# Substitutions in a nanobody directed at a DnaA C-terminal domain-containing protein

The target is a chromosomal replication initiator DnaA C-terminal domain-containing protein from Sphingomonadales.

Target sequence: MLSGSRSHDHGRRKRRMRTLIPVEKLVDGASFMFGMLPEVITGRSRQARIFRARSSVALAARVAGYSYPQIGLQLGRDHKVIMNACDRAEEFYRKDPLFKRRCDMLIGMARNFQEAANDNDPAKENGSAAAGNECAAII

Starting nanobody, numbered sequentially along the chain: QVQLVESGGGLVQVGGSLRLSCVVSGSFSGLSRMGWYRQAPGKRREMVADILSPAFINYAGSVKGRFTISRDNAKKTSYLQMNNVKPEDTGVYYCRLDGRGDYWGQGTQVTVSS

The two are predicted to dock like this:
Amino acid sequence: MLSGSRSHDHGRRKRRMRTLIPVEKLVDGASFMFGMLPEVITGRSRQARIFRARSSVALAARVAGYSYPQIGLQLGRDHKVIMNACDRAEEFYRKDPLFKRRCDMLIGMARNFQEAANDNDPAKENGSAAAGNECAAII
Amino acid sequence: QVQLVESGGGLVQVGGSLRLSCVVSGSFSGLSRMGWYRQAPGKRREMVADILSPAFINYAGSVKGRFTISRDNAKKTSYLQMNNVKPEDTGVYYCRLDGRGDYWGQGTQVTVSS
Repeated sequence: MLSGSRSHDHGRRKRRMRTLIPVEKLVDGASFMFGMLPEVITGRSRQARIFRARSSVALAARVAGYSYPQIGLQLGRDHKVIMNACDRAEEFYRKDPLFKRRCDMLIGMARNFQEAANDNDPAKENGSAAAGNECAAII
Repeated sequence: QVQLVESGGGLVQVGGSLRLSCVVSGSFSGLSRMGWYRQAPGKRREMVADILSPAFINYAGSVKGRFTISRDNAKKTSYLQMNNVKPEDTGVYYCRLDGRGDYWGQGTQVTVSS
């Protein structure tokens, strides 16, 4: 009955892992945009404004390519909590223009970082060094 | 139990078009990511495109402007429209579903000939 094609099989192939923006950089971006210290965002408060900032980080990480369990490890939460945060963030994204703008900036940061980092793929020999830090000018 | 079945692969002329489909059977919940990856002989598997929603779509730089990913949640299907194909697009194309679990299809061969 367990016949599905599960990608986390134990005999994992040597495939190129795309470099993802560190979640701490997304937290730092949200810290700036929402006017909160990073530790407030990653902390345990359930206050609505703090939850909005935290959920923007969860959504941006999700869009960047993280799985729910991976985001949970980064934010110290169970993956089902992260799934809920992402669902709420998508609702905020549709209904709140300021939240949308803030999320779009975080998503843009991630895209720029990951494009720069992945252009350094040794197989391509593009000559770009560890240029993932060059996306910082967007903030 | 989740299974992914790719279709639409085959031989295509340089500059031509091809449409790949991936049908998901089983659970389909949350903000799931549907994606397409490809692997050429002797190369690592690489992301081509993925979609969380119409608002959140990513493309590899090498296919941006030429390929379009879309999804139909009612049919549990993702589509990869490949336009203006190039020889470097040759490879096995894999569908991926990333949600509660992480699942891959068996792959479909795309061969671009001159």

All structures and binding changes described here are computational predictions, not measurements.

## Trial 1

R33K, L52E and S53E alter the binder's CDR1 and CDR2. Arg33 hydrogen-bonds to the backbone of target Arg62, Leu52 rests against target Arg62 and Val63, and Ser53 grazes target Glu90. If these substitutions are made, binding is likely to be far poorer, so the starting design remains the baseline. No reliable pose emerges. Two new carboxylates near Glu90 may be repelled, although no substitution is tested alone.

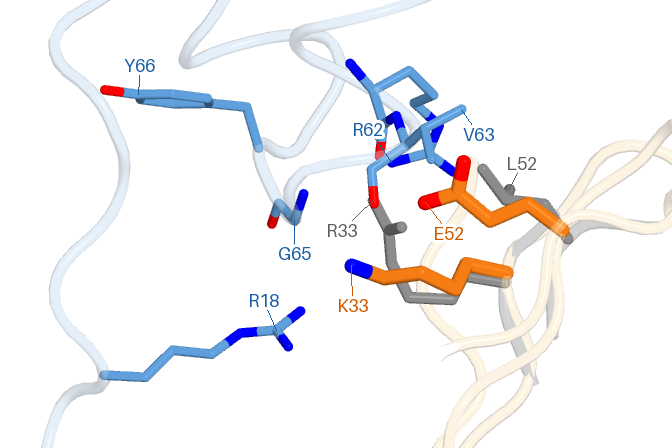
R33K and L52E overlaid on the earlier pose near target Arg62, Val63 and Gly65, with old side chains gray, new ones orange and target residues blue. Each close-up shows one of several predicted models, with close polar atoms joined by dashes; the text follows the consensus of the predictions, so the two can differ.

## Trial 2

L52N replaces the leucine lying against target Arg62 and Val63, and D102L replaces a CDR3 aspartate touching target Ser7. As a result, predicted affinity falls, and neither is kept. The variant cannot be placed with confidence, so lost nonpolar contact with Val63 is only a tentative explanation.

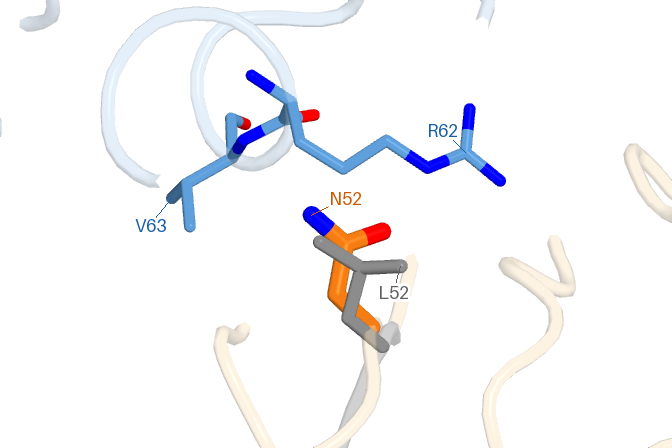
L52N overlaid on the earlier pose beside target Arg62 and Val63.

## Trial 3

S32Y enlarges a CDR1 serine that only brushes target Arg62, while L52Q replaces the leucine against target Arg62 and Val63. The computed verdict is beneficial, and both enter the baseline.

In a shifted pose, binder Gln52 hydrogen-bonds to target Arg62 and Glu90, whereas Tyr32 still hardly meets Arg62. Binder Ser53 gains a hydrogen bond to Glu90, Phe56 settles against that glutamate, and Tyr37 reaches target Met17, although binder Leu31 loses its backbone bond to Arg62. Glutamine may span the two charged helical residues better than the shorter asparagine and without glutamate's charge, but its effect cannot be separated from that of S32Y.

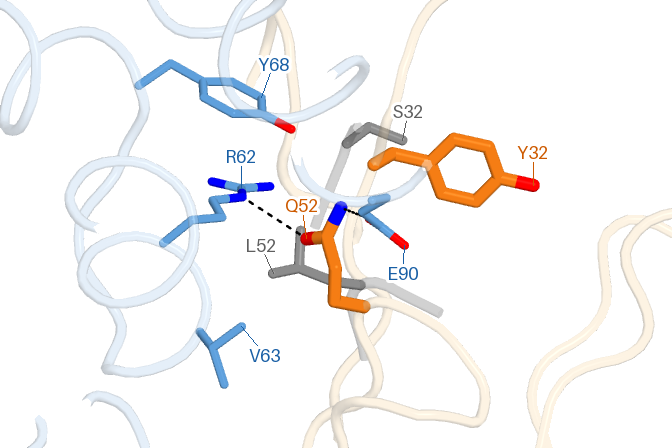
L52Q and S32Y with target Arg62, Val63, Tyr68 and Glu90.

## Trial 4

R33Q is paired with A55D. Binder Arg33 bonds to the backbone of target Arg62 and Tyr66, close to the like charges of Arg18 and Arg62, while CDR2 Ala55 grazes target Tyr93. The binder bearing both is predicted to underperform the baseline by a wide margin and is discarded. Its pose is uncertain, but an aspartate may be poorly tolerated beside the aromatic ring of Tyr93.

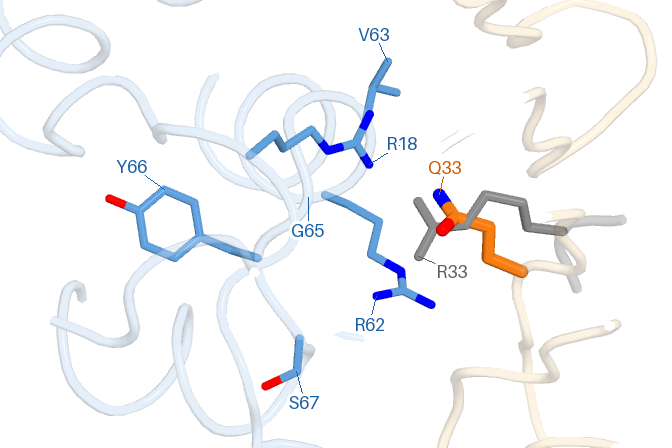
R33Q with target Arg18, Arg62, Gly65 and Tyr66.

## Trial 5

R33Y replaces the same backbone-bonding arginine, and N58D changes a CDR2 asparagine that hydrogen-bonds to target Arg111 and the Val63 backbone. Against the baseline, modelled binding is far weaker, and the pair is dropped. No dependable pose is found. Tyrosine may be too bulky beside the target backbone, and aspartate cannot donate a hydrogen bond as asparagine does.

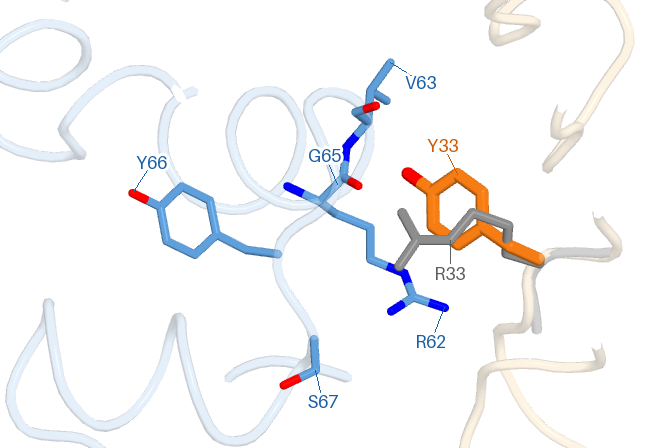
R33Y overlaid on the earlier pose near target Arg62, Gly65 and Tyr66.

## Trial 6

Y32S restores the original serine, and G99F adds a ring to CDR3. Binder Tyr32 and Gly99 lightly touch target Arg62, and Gly99 also brushes target Tyr68. The variant's predicted grip loosens greatly, and the baseline stands. With no trustworthy pose, crowding by phenylalanine and loss of the tyrosine are both possible causes.

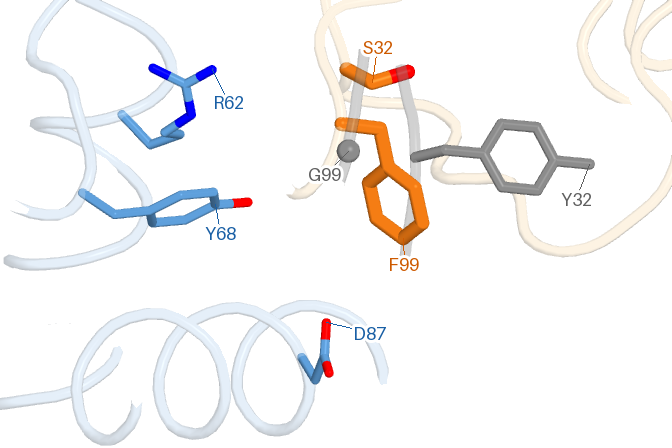
G99F and Y32S with target Arg62, Tyr68 and Asp87.

## Trial 7

Y32F and S53G each remove a binder hydroxyl. Tyr32 scarcely contacts target Arg62, whereas Ser53 hydrogen-bonds to target Glu90. If both are made, binding is expected to be far poorer, so neither is retained. The pose is unresolved, but glycine cannot make the serine's side-chain bond and may also leave CDR2 too flexible.

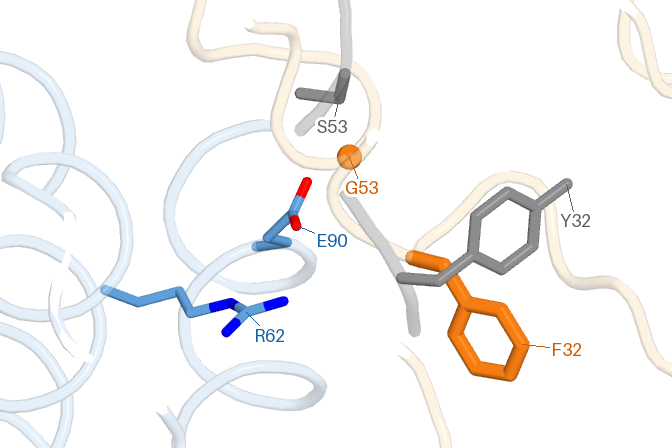
S53G and Y32F overlaid on the earlier pose with target Arg62 and Glu90.

## Trial 8

L31R, R33Q and R100M change CDR1 and CDR3. Binder Leu31 lies against target Cys86 and Asp87, Arg33 bonds to the target backbone near the positive charges of Arg18 and Arg62, and Arg100 rests on target Met83. The binder bearing all three is predicted to outperform the baseline and replaces it.

The pose shifts. Binder Arg31 forms a salt bridge with Asp87, contacts target Tyr68 and Met83, and bonds through its backbone to Arg62 and Tyr68. Binder Gln33 keeps the bond to the Arg62 backbone, and Met100 meets target Pro69 and His79. The gain plausibly comes from moving positive charge away from target arginines and toward an aspartate, though no single substitution can be credited. Since R33Q is tolerated here, the loss in trial 4 may reflect A55D or the different context.

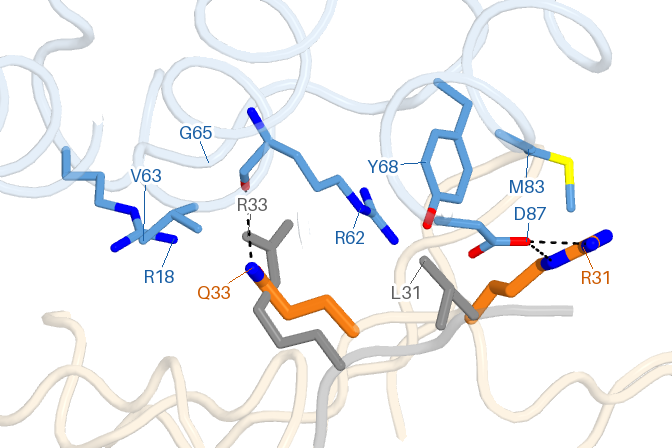
L31R and R33Q with target Arg18, Arg62, Tyr68, Met83 and Asp87.

## Trial 9

Y32L, D50Y and N58D are combined. Binder Tyr32 grazes target Arg62, Asp50 in CDR2 forms a salt bridge with target Arg18, and Asn58 bonds to target Val63 and Arg111. Relative to the baseline, computed binding is far weaker, and the set is rejected. No firm pose results. Tyrosine cannot preserve the charge pairing with Arg18, which is one plausible cost.

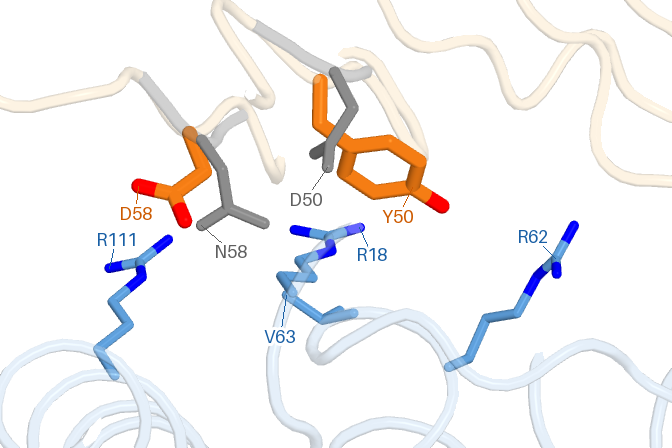
N58D and D50Y overlaid on the earlier pose near target Arg18, Val63 and Arg111.

## Trial 10

N58T replaces the asparagine bonded to target Arg111 and the Val63 backbone. G99P replaces a glycine that skims target Arg62, Ser67, Tyr68 and Pro69. The variant's predicted grip tightens, and it becomes the baseline.

As the pose shifts, binder Thr58 gives up the Val63 bond, keeps the Arg111 bond and leans on target Arg18, as does framework Met47. Binder Pro99 only brushes Tyr68, and Arg31 no longer packs against that ring. Added packing around Arg18, a stiffer CDR3, or both may account for the gain.

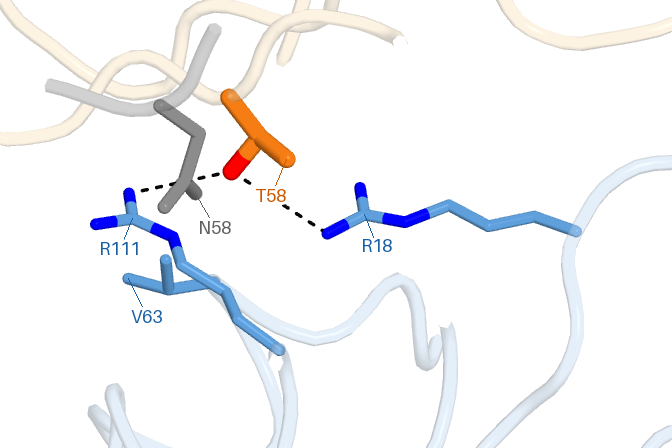
N58T with target Arg18, Val63 and Arg111.

## Trial 11

Y32F and Y103F remove the hydroxyls from binder Tyr32, which grazes target Arg62, and CDR3 Tyr103, which has no persistent target contact. The predicted effect is strongly detrimental, and the baseline is unchanged. The variant has no reliable pose, and the contacts do not explain the loss.

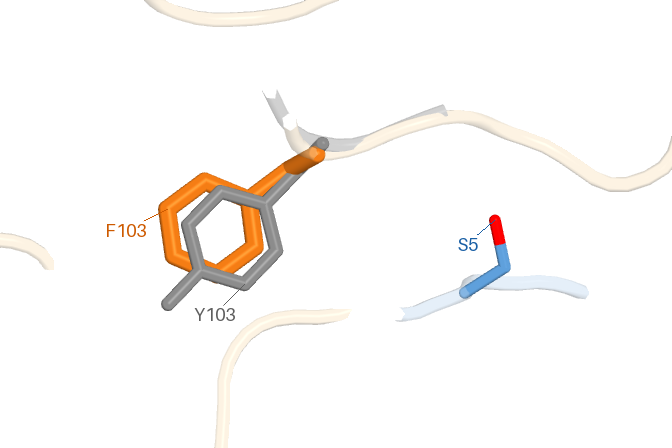
Y103F overlaid on the earlier pose near target Ser5.

## Trial 12

Q52H, D98Y and G101T alter CDR2 and CDR3. Binder Gln52 now hydrogen-bonds to target Arg62 and Tyr68, and Asp98 holds Arg62 by a salt bridge and a backbone bond. Binder Gly101 brushes target Ser67. The modelled grip loosens greatly, and none is kept. Although the pose is uncertain, replacing two polar partners of Arg62 with rings probably disrupts the network around it.

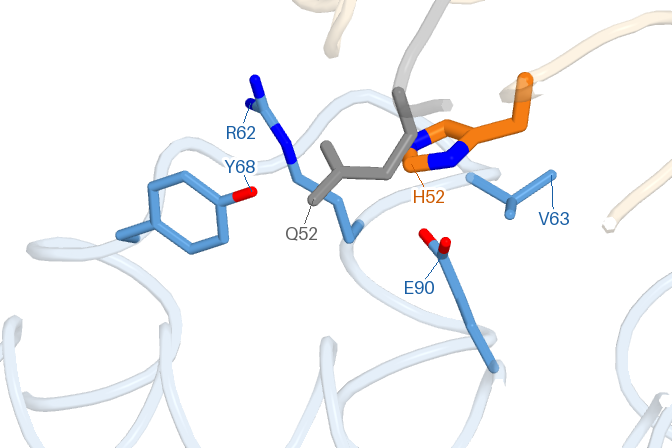
Q52H with target Arg62, Val63, Tyr68 and Glu90.

## Trial 13

F56A comes with R96K and Y103H. In CDR2, Phe56 sits on a helical patch of target Leu59, Val63, Glu90, Tyr93 and Ile107. In CDR3, Arg96 grazes target Gly65 and Tyr103 makes no lasting contact. If all three are made, binding is expected to be far poorer, so they are dropped. No confident placement emerges, but alanine would presumably leave this mostly hydrophobic patch uncovered.

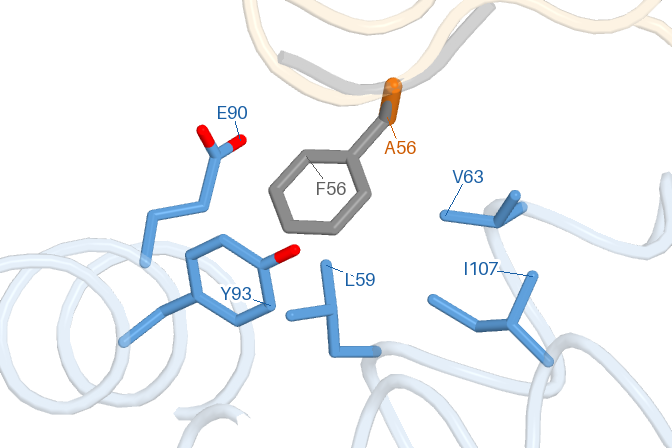
F56A overlaid on the earlier pose with target Leu59, Val63, Glu90, Tyr93 and Ile107.

## Trial 14

F56Y, T58I and R96A replace the binder's ring on that patch, its threonine contacting target Arg18 and Arg111, and its arginine beside target Gly65. As a result, much predicted affinity is lost, and the baseline holds. The pose is unresolved. Isoleucine lacks the hydroxyl to bond with Arg111, and tyrosine may bury a hydroxyl unfavorably, so either could contribute.

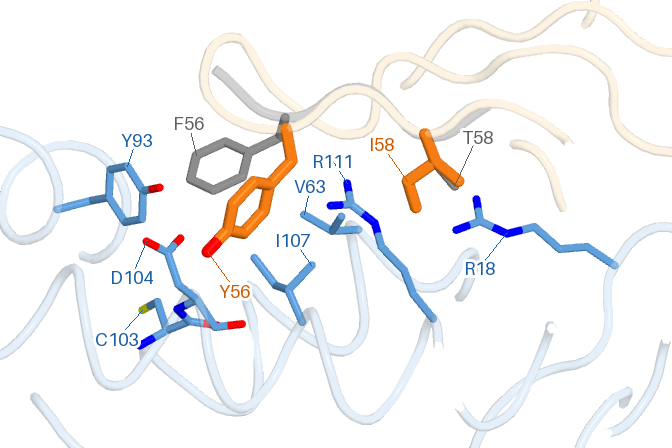
F56Y and T58I overlaid on the earlier pose near target Arg18, Tyr93, Ile107 and Arg111.

## Trial 15

Q33Y, F56V and D102R span all three CDRs. Binder Gln33 bonds to the backbone of target Arg62, Phe56 covers the hydrophobic patch, and Asp102 just reaches target Ser7. The computed verdict is strongly detrimental, and the variant is set aside. It yields no dependable pose. Valine may be too small for the patch, and tyrosine at position 33 may crowd the target, as suspected in trial 5.

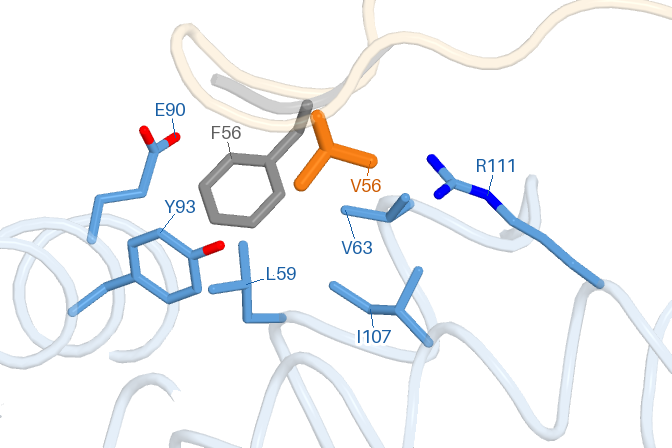
F56V overlaid on the earlier pose with target Leu59, Val63, Tyr93 and Ile107.

## Trial 16

D50T and D98N neutralize the binder aspartates that form salt bridges with target Arg18 and Arg62, respectively. The binder bearing both is predicted to fall far short of the baseline and is not carried forward.

Both salt bridges vanish in a shifted pose. Binder Thr50 merely grazes target Val63, while Asn98 keeps its backbone bond to Arg62 and, like binder Arg96, gains a bond to the backbone of target Gly65. Binder Arg45, Met47 and Ile57 lose contacts with target Met17, Arg18 and Arg111, respectively. The new hydrogen bonds apparently cannot replace the charge pairs, though the share of each aspartate is unknown.

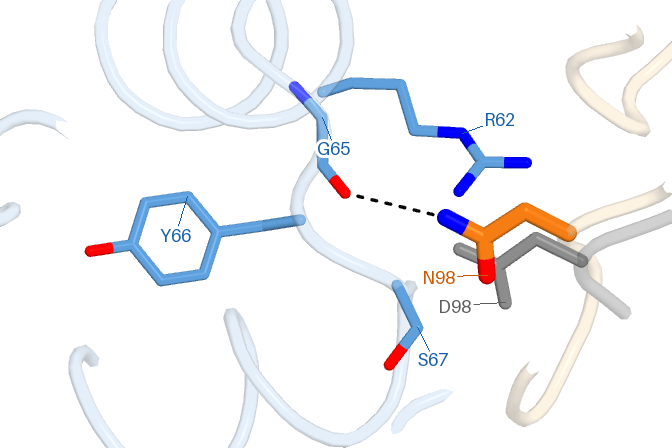
D98N with target Arg62, Gly65, Tyr66 and Ser67.

## Trial 17

Q52L and T58N restore starting residues, alongside M100Y. Binder Gln52 bonds to target Arg62 and Tyr68, Thr58 contacts target Arg18 and Arg111, and Met100 rests on target Pro69 and His79. Against the baseline, predicted binding is far weaker, and none is adopted.

The pose moves, leaving binder Leu52 with only glancing contacts and Ser53 without its bond to target Glu90. Binder Asn58 bonds to Arg111 and the target Val63 backbone, and Tyr100 lies against target His79 and Met83. The lost polar contacts around position 52 are a likely cause, consistent with trial 3.

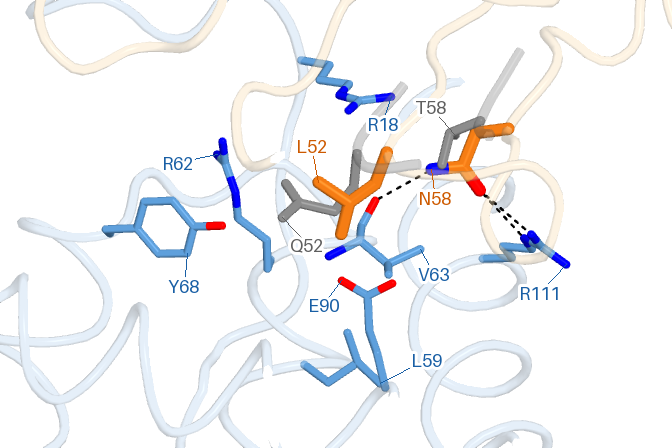
Q52L and T58N with target Arg18, Arg62, Val63, Tyr68, Glu90 and Arg111.

## Final design and target preferences

The best design is that of trial 10, carrying L31R, S32Y, R33Q, L52Q, N58T, G99P and R100M. It is predicted to bind far better than the starting nanobody, with a confidently modelled interface.

Final sequence: QVQLVESGGGLVQVGGSLRLSCVVSGSFSGRYQMGWYRQAPGKRREMVADIQSPAFITYAGSVKGRFTISRDNAKKTSYLQMNNVKPEDTGVYYCRLDPMGDYWGQGTQVTVSS

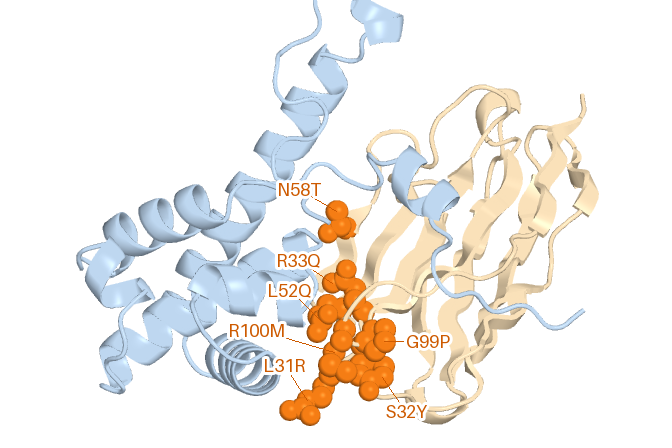
The whole final complex, with the target pale blue, the binder pale orange and side chains that differ from the start as orange spheres.

The predictions favor a binder that gives the target's charged residues complementary partners. Target Arg62 is central, held by an acidic binder residue at position 98 and neutral glutamines at 33 and 52. Around it, binder Asp50 pairs with target Arg18 and binder Arg31 with target Asp87, while small hydroxyl side chains at 53 and 58 bond to target Glu90 and Arg111.

For packing, the predictions favor phenylalanine at 56 on the hydrophobic helical patch, with methionine at 100 against target Pro69 and His79 and proline beside it at 99. Framework Tyr37, Arg45, Met47 and Trp104 cover the target loop at Met17 and Arg18. Binder Tyr32 also appears worth keeping, since every variant replacing it fares far worse despite its slight contact.

The predictions disfavor neutralizing the aspartates at 50 and 98, replacing Phe56, adding aromatic bulk at 33 or 99, and placing acids at 52, 53, 55 or 58. Because every trial combines substitutions, each of these single-position preferences remains an inference.